Engineer: The target is the transcriptional regulator Fur from Acetobacter orientalis: MLPPAPIIPTYKKSSGLEGLWPHYRESIEKSLFEIQKDLKNKKIILRNVGLLTLCALLHAHKPLTATELWKTLNTIMMHRDIPGVSSMQRALNYFIKHGLVIRTIKNNRTFEYSLLREIKSTYDIYFINILTGQRAKCFDETINKALSIKINALEEKFKKIEVNIYV

The starting minibinder is: DDDDDDDDDDGDDDGLYGMMMFLLLLAGMYPSMMELAKSGKLSPDMFEKFLEKLKKVKNLEELEAVMEEFMEALAKAQQ

Folding the sequences together gives this model.
């Protein structure tokens, strides 16, 4: 089964790789620049298992279980040696401890993993008083972080996102 | 001119960007080739040829060379 095409720009309708290569490479370069900055800020040291685990996470661009990430990596590596699932699990736990990865529960018993991403300044969250219509920008870090994770999981590109919470 | 450089054994640290770039580009190649083969735009012989090359690349430079060769081959097949 082909993995999703997570890195191909969503607005491109190009058929095949020949029409996508320059934009595909550019998209990956932008993502890598941001993740390298994030790794440095979070003081994360990558070793071979961590590097491979991170690449599986970047390729997936949606929450996956550890087994699904392992299968993704196995597909990417095309007959090359890959770490075992338990080694990947340890890398995932390290990333969670350092704030790079978030673990979520699927179906009450299964954990899924995804990269924790911060929203850039193009997303605004407002509280709106339902009686007066008064707007107030939300500066609560917990709310902003939780919403940014959900918004970043939406693979669509938007000109503007405005989240209004009516109180 | 006796400028004796130490061996620049940099196999472990120049490589984060390059290795991640290599792995992510590699991950995109196989699905794209499969889709082209299914659509008939990539012959079975060409698919096998480039798949074998992809299995052997070790770094970003080698991958980019294979990519350029692949793109040229696709362009000629459409003439």
């Amino acid at each position: 089964m082909l993995p999703p095409a997570p890195i191909i720009p969503t607005y491109k309708k190009s058929s095949g790789l020949e029409g996508l290569w320059p934009h595909y490479r550019e998209s990956i370069e932008k993502s890598l620049f941001e993740i390298q900055k994030d790794l440095k800020n979070k003081k994360i040291i990558l070793r071979n298992v961590g590097l491979l685990t991170l690449c599986a996470l970047l390729h997936a661009h949606k929450p996956l279980t550890a087994t699904e990430l392992w299968k993704t990596l196995n597909t990417i590596m095309m007959h090359r040696d890959i770490p075992g699932v338990s080694s990947m699990q340890r890398a995932l736990n390290y990333f969670i401890k350092h704030g790079l990865v978030i673990r979520t529960i699927k179906n009450n018993r299964t954990f899924e993993y995804s990269l924790l991403r911060e929203i850039k300044s193009t997303y605004d969250i407002y509280f709106i008083n339902i009686l007066t219509g008064q707007r107030a920008k939300c500066f609560d870090e917990t709310i902003n972080k939780a919403l940014s994770i959900k918004i970043n999981a939406l693979e669509e590109k938007f000109k503007k996102i405005e989240v209004n919470i009516y109180v | 001119d006796d400028d004796d450089d130490d061996d620049d054994d940099d196999g472990d640290d120049d490589g984060l960007y390059g290795m991640m770039m290599f792995l992510l580009l590699l991950a995109g190649m196989y699905p794209s080739m499969m889709e082209l083969a299914k659509s008939g735009k990539l012959s079975p012989d060409m698919f096998e040829k480039f798949l074998e090359k992809l299995k052997k690349v070790k770094n970003l430079e080698e991958l980019e060379a294979v990519m350029e060769e692949f793109m040229e081959a696709l362009a000629k097949a459409q003439q």

Analyst: Every structure and binding effect here is computed, not measured.

Engineer: Gain, loss or no change from swapping binder leucine 23 to isoleucine, lysine 55 to glutamine and leucine 60 to valine?

Analyst: A large predicted loss, so the start remains our template. There, binder Leu23 rests against target Leu52, Cys55 and Met77, and binder Lys55 makes a backbone hydrogen bond to target Arg80. The variant has no reliable placement, so contacts cannot identify the culprit.

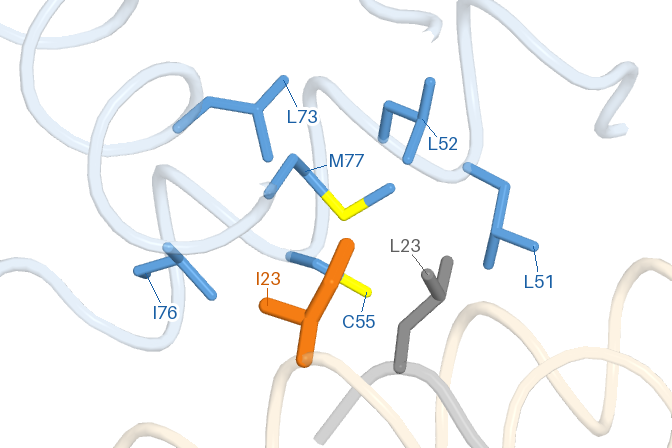
Leucine 23 to isoleucine near target Leu52, Cys55 and Met77, with the old side chain gray, the new orange and target residues blue. In every panel, a dashed line is a polar contact in that particular model; the description keeps to bonds found in a majority of the models.

Engineer: Assume binder leucine 24 to arginine, methionine 29 to phenylalanine and lysine 55 to tyrosine. Is binding predicted to drop?

Analyst: Yes, steeply, and the template stays. The variant cannot be placed with confidence. Binder Leu24 normally sits among target Ile28, Leu32, Leu58 and His59, where burying a charge is probably costly, though that swap is not isolated.

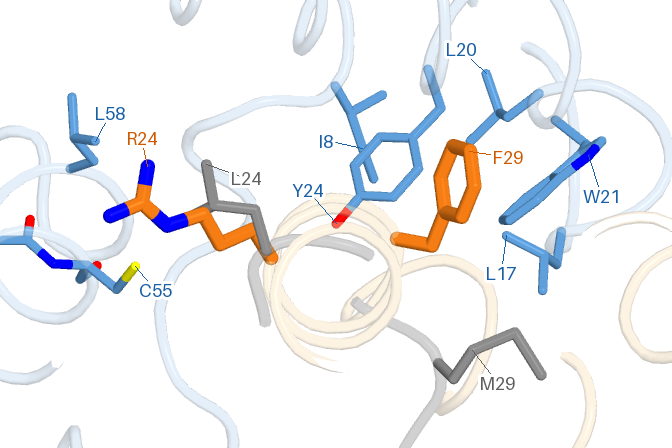
Leucine 24 to arginine and methionine 29 to phenylalanine, overlaid on the earlier pose near target Trp21, Tyr24 and Leu58.

Engineer: What verdict would you give binder glycine 11 to leucine, leucine 16 to isoleucine and methionine 67 to arginine?

Analyst: Favourable; predicted binding goes up, making this the template. Previously unengaged, binder position 11 now meets target Leu51, while the other two keep their partners. The binder shifts, and its Asp10 gains a salt bridge with target Arg47. The added hydrophobic contact may contribute.

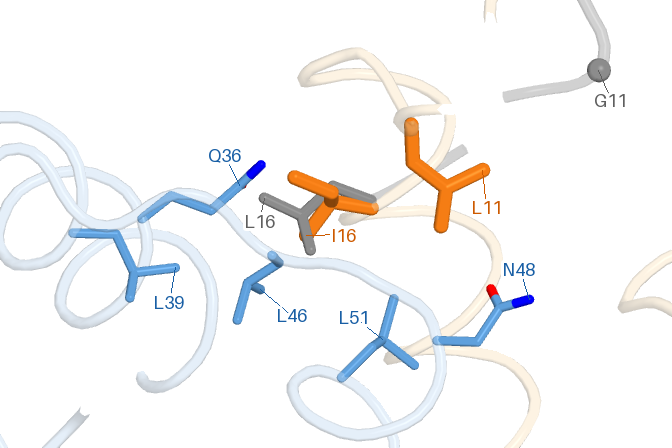
Leucine 16 to isoleucine and glycine 11 to leucine near target Leu46 and Leu51.

Engineer: Do binder aspartate 5 to proline, methionine 29 to leucine and proline 31 to valine compromise recognition?

Analyst: No, predicted recognition improves, and all three carry forward. Binder Val31 picks up target Ala5, while binder Leu29 loosens against target Trp21. In the shifted pose, binder Leu11 and target Leu46 hydrogen-bond backbone to backbone. Removing a proline may also steady the first helix.

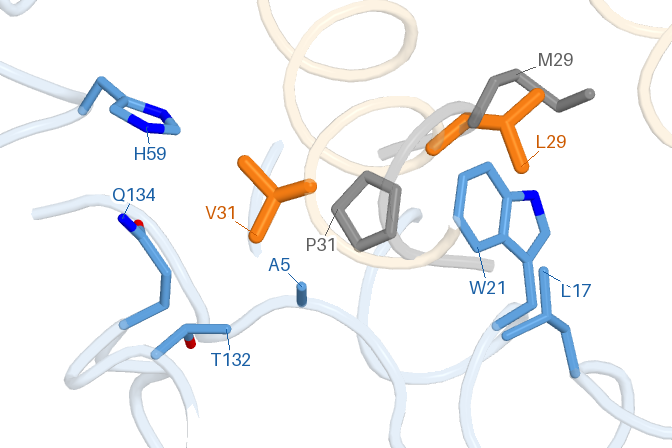
Methionine 29 to leucine and proline 31 to valine near target Ala5, Leu17 and Trp21.

Engineer: Is binding lost with binder tyrosine 17 to phenylalanine, alanine 27 to glycine and methionine 34 to glutamine?

Analyst: Yes, predicted binding declines, so the template stands. Binder Phe17 reaches more of the target than tyrosine does, but Gly27 gives up most of alanine's contact with target Ile76. Binder Leu11 also loses its hold on target Leu46 and Leu51. Those losses may outweigh the gain.

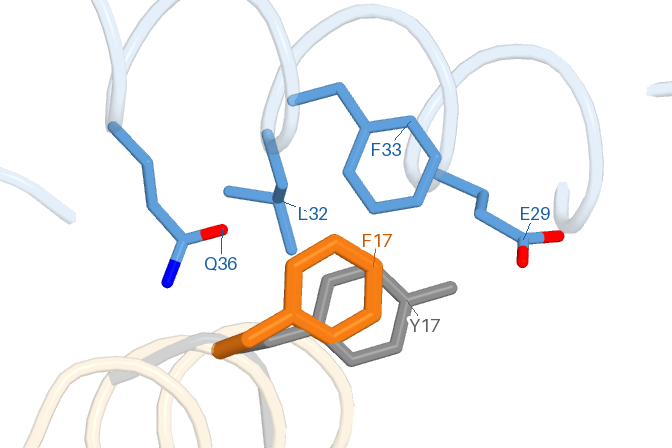
Tyrosine 17 to phenylalanine near target Glu29, Leu32, Phe33 and Gln36.

Engineer: Gain, loss or no change from binder methionine 20 to glycine?

Analyst: A predicted gain, and a new template. Methionine lies against target Leu32, Leu51, Leu54 and Cys55, a patch glycine hardly reaches. Meanwhile, binder Tyr17 gains a hydrogen bond to target Glu29, and binder Leu11 meets target Arg47. Perhaps removing bulk lets the neighbours settle better.

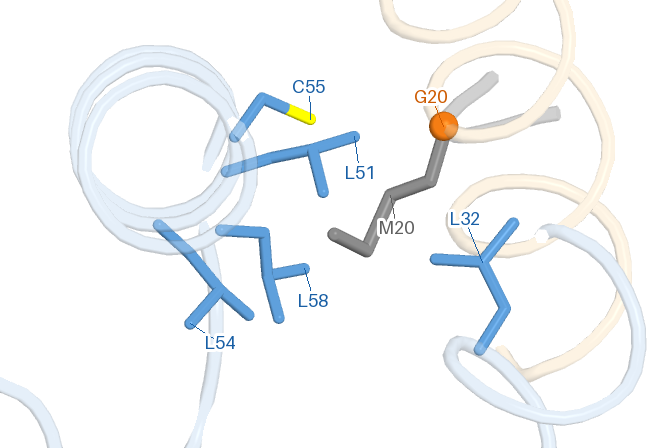
Methionine 20 to glycine near target Leu32, Leu51, Leu54 and Cys55.

Engineer: Suppose binder aspartate 7 goes to glycine, leucine 11 to arginine and valine 31 to leucine. Is binding predicted to drop?

Analyst: Yes, it is, so we keep the template. Binder position 7 loses its hydrogen bond to target Asn48, and binder Arg11 keeps none of leucine's contacts with target Leu46, Arg47 and Leu51. The pose shifts, plausibly because the loop loses its anchors.

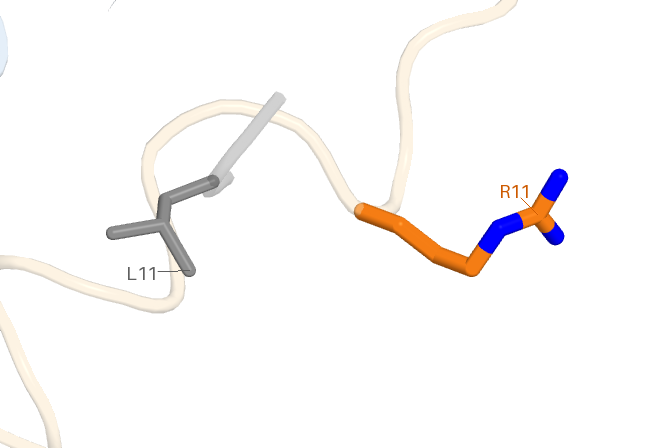
Leucine 11 to arginine, with the old binder overlaid on the new pose.

Engineer: What is your verdict on binder aspartate 9 to glycine, aspartate 10 to proline and leucine 23 to valine?

Analyst: Favourable; modelled binding rises, and this step becomes the template. Binder Pro10 trades a salt bridge with target Arg47 for packing against it. Binder Val23 keeps target Cys55 and Met77 but releases Leu52, which binder Met19 takes up. No swap earns the credit alone.

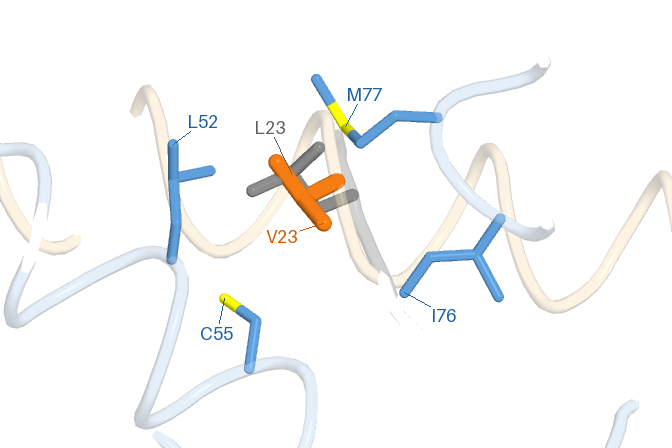
Leucine 23 to valine near target Leu52, Cys55 and Met77.

Engineer: Is recognition compromised by binder aspartate 4 to phenylalanine, methionine 21 to serine and glutamine 78 to asparagine?

Analyst: No, predicted recognition is about the same, and the template stays. Binder Phe4 finds a patch including target Val49, Leu52 and Ile82 that aspartate misses. However, binder Ser21 only grazes target Ile28, Glu29 and Leu32, which methionine covers. The effects may cancel.

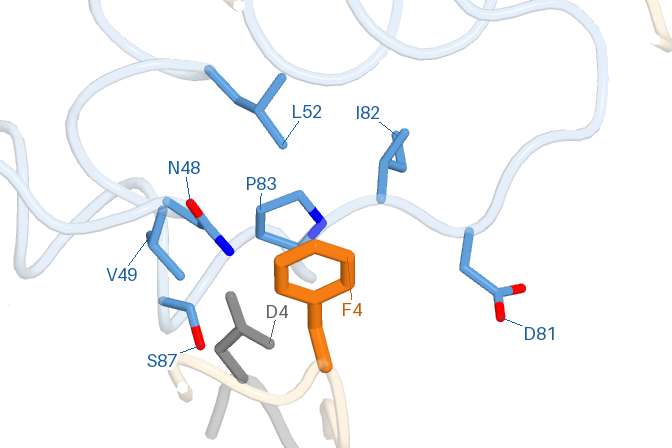
Aspartate 4 to phenylalanine near target Val49, Leu52, Ile82 and Pro83.

Engineer: Is binding lost with binder lysine 41 to valine?

Analyst: No, it's predicted to be preserved, without displacing the template. Neither side chain at this loop position makes lasting contact with the target, which probably explains the indifference.

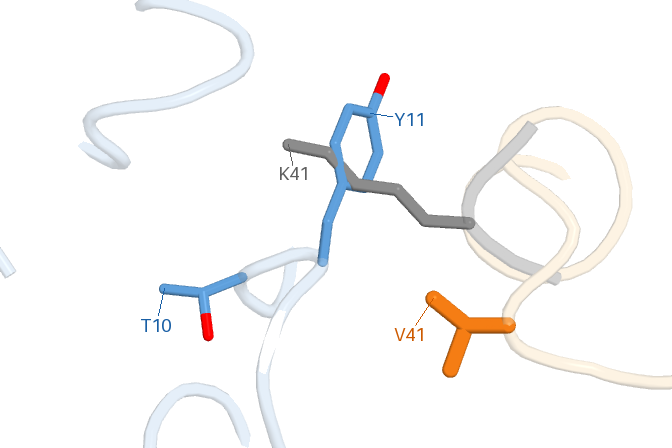
Lysine 41 to valine, shown with target Thr10 and Tyr11.

Engineer: Gain, loss or no change from binder leucine 11 to tyrosine, methionine 19 to phenylalanine and leucine 24 to asparagine?

Analyst: A large predicted loss, so nothing carries forward. All three original residues make hydrophobic contacts, and the variant has no dependable pose. Polar asparagine probably suits target Ile28, Leu32, Cys55 and Leu58 poorly, but either new ring could also interfere.

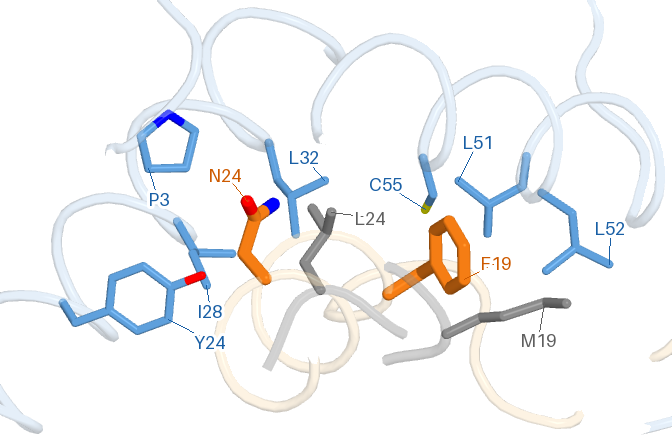
Leucine 24 to asparagine and methionine 19 to phenylalanine, overlaid on the earlier pose near target Ile28, Leu32, Leu51 and Leu52.

Engineer: Assume binder aspartate 4 to glutamate, leucine 11 to lysine and lysine 55 to tyrosine. Is binding expected to drop?

Analyst: Yes, sharply, and the template holds. Binder Lys11 merely brushes target Leu46, losing leucine's backbone bond and packing, and the pose moves. Binder Tyr55 adds a hydrogen bond to target His79, apparently too little to compensate. As with arginine, a charge at position 11 may loosen the loop.

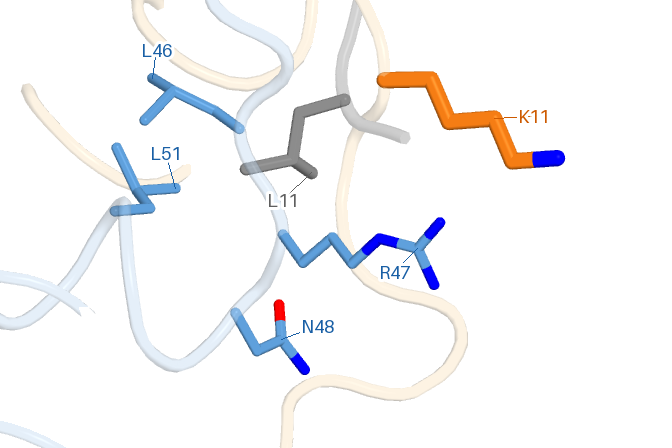
Leucine 11 to lysine near target Leu46, Arg47 and Leu51.

Engineer: What verdict would you give binder leucine 24 to phenylalanine?

Analyst: Strongly unfavourable; predicted binding falls far, so the template keeps leucine. The ring retains target Ile28, Cys55 and Leu58, loses Leu32, and adds Pro6 and His59. These contacts don't explain so large a fall, though the site may fit leucine's shape better.

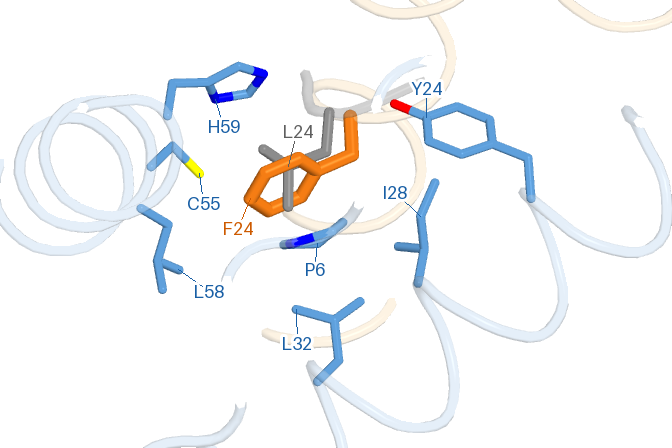
Leucine 24 to phenylalanine near target Ile28, Leu32, Cys55, Leu58 and His59.

Engineer: Does binder serine 32 to alanine compromise recognition?

Analyst: No, modelled recognition is essentially unaffected, and the template is unchanged. Serine skims target Ile8, whereas alanine leans on target Leu17, perhaps too small a contact to matter.

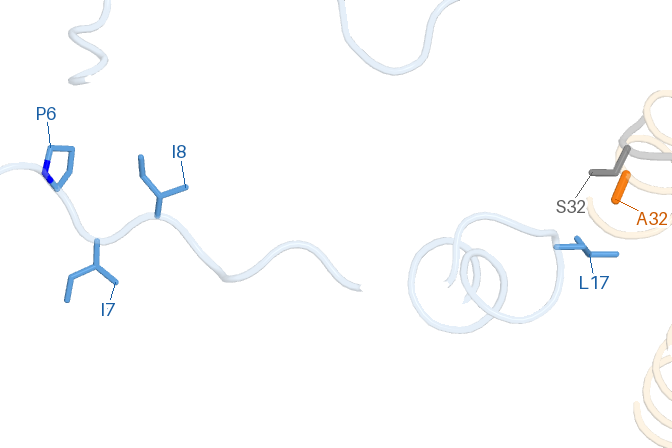
Serine 32 to alanine near target Ile8 and Leu17.

Engineer: Is binding lost with binder aspartate 13 to asparagine, valine 57 to isoleucine and glutamine 78 to glutamate?

Analyst: No, it's predicted to stay about level, so the template remains. Binder Asn13 keeps target Gln36 but forfeits the salt bridge to Lys40. Binder position 78, previously free, hydrogen-bonds to target Ser14, possibly compensating. Binder Ile57 preserves the backbone bond to target Arg80.

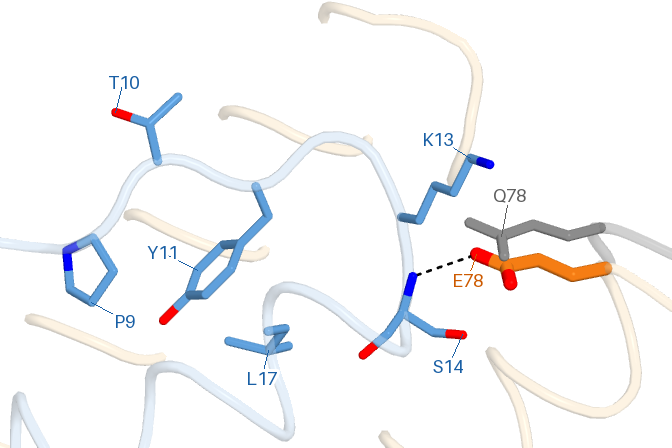
Glutamine 78 to glutamate near target Lys13 and Ser14.

Engineer: Which design comes out best?

Analyst: The template from step eight, which also carries the swaps of steps three, four and six. It is predicted to bind far better than the start, with a confidently modelled interface: DDDDPDDDGPLDDDGIYGMGMFVLLLAGLYVSMMELAKSGKLSPDMFEKFLEKLKKVKNLEELEAVREEFMEALAKAQQ

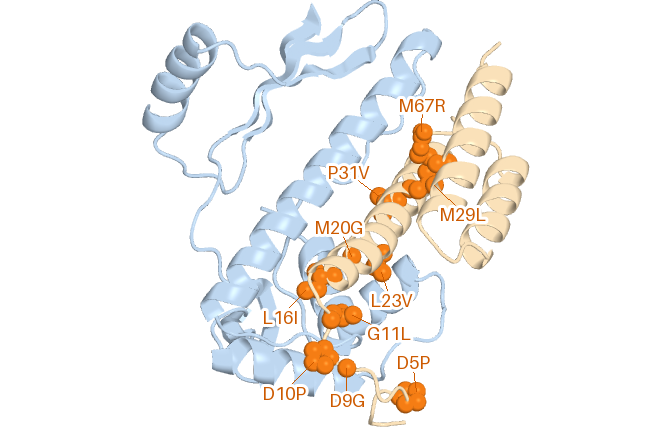
The final complex, with the target pale blue, the binder pale orange and side chains that differ from the start as orange spheres.

Engineer: What does this target want from a binder?

Analyst: The predictions favour a largely hydrophobic first helix, with binder Leu24 against target Ile28, Leu32, Cys55 and Leu58. Binder Met19, Met21, Val23, Leu25 and Ala27 extend that surface, while glycine beats methionine at 20. In the preceding loop, they favour leucine at 11, touching target Leu51 and pairing backbones with target Leu46.

Around this core, binder positions 54, 55 and 57 make backbone bonds to target Arg80, and binder Arg67 meets target Glu18 and Trp21, though no step isolates their worth. Binder positions 32 and 41 tolerate the swaps tried.

The clearest thing to avoid is phenylalanine at binder position 24. Combined swaps also argue, less directly, against polar or charged residues there and positive charge at 11. Fit appears to matter more to predicted binding than added contact.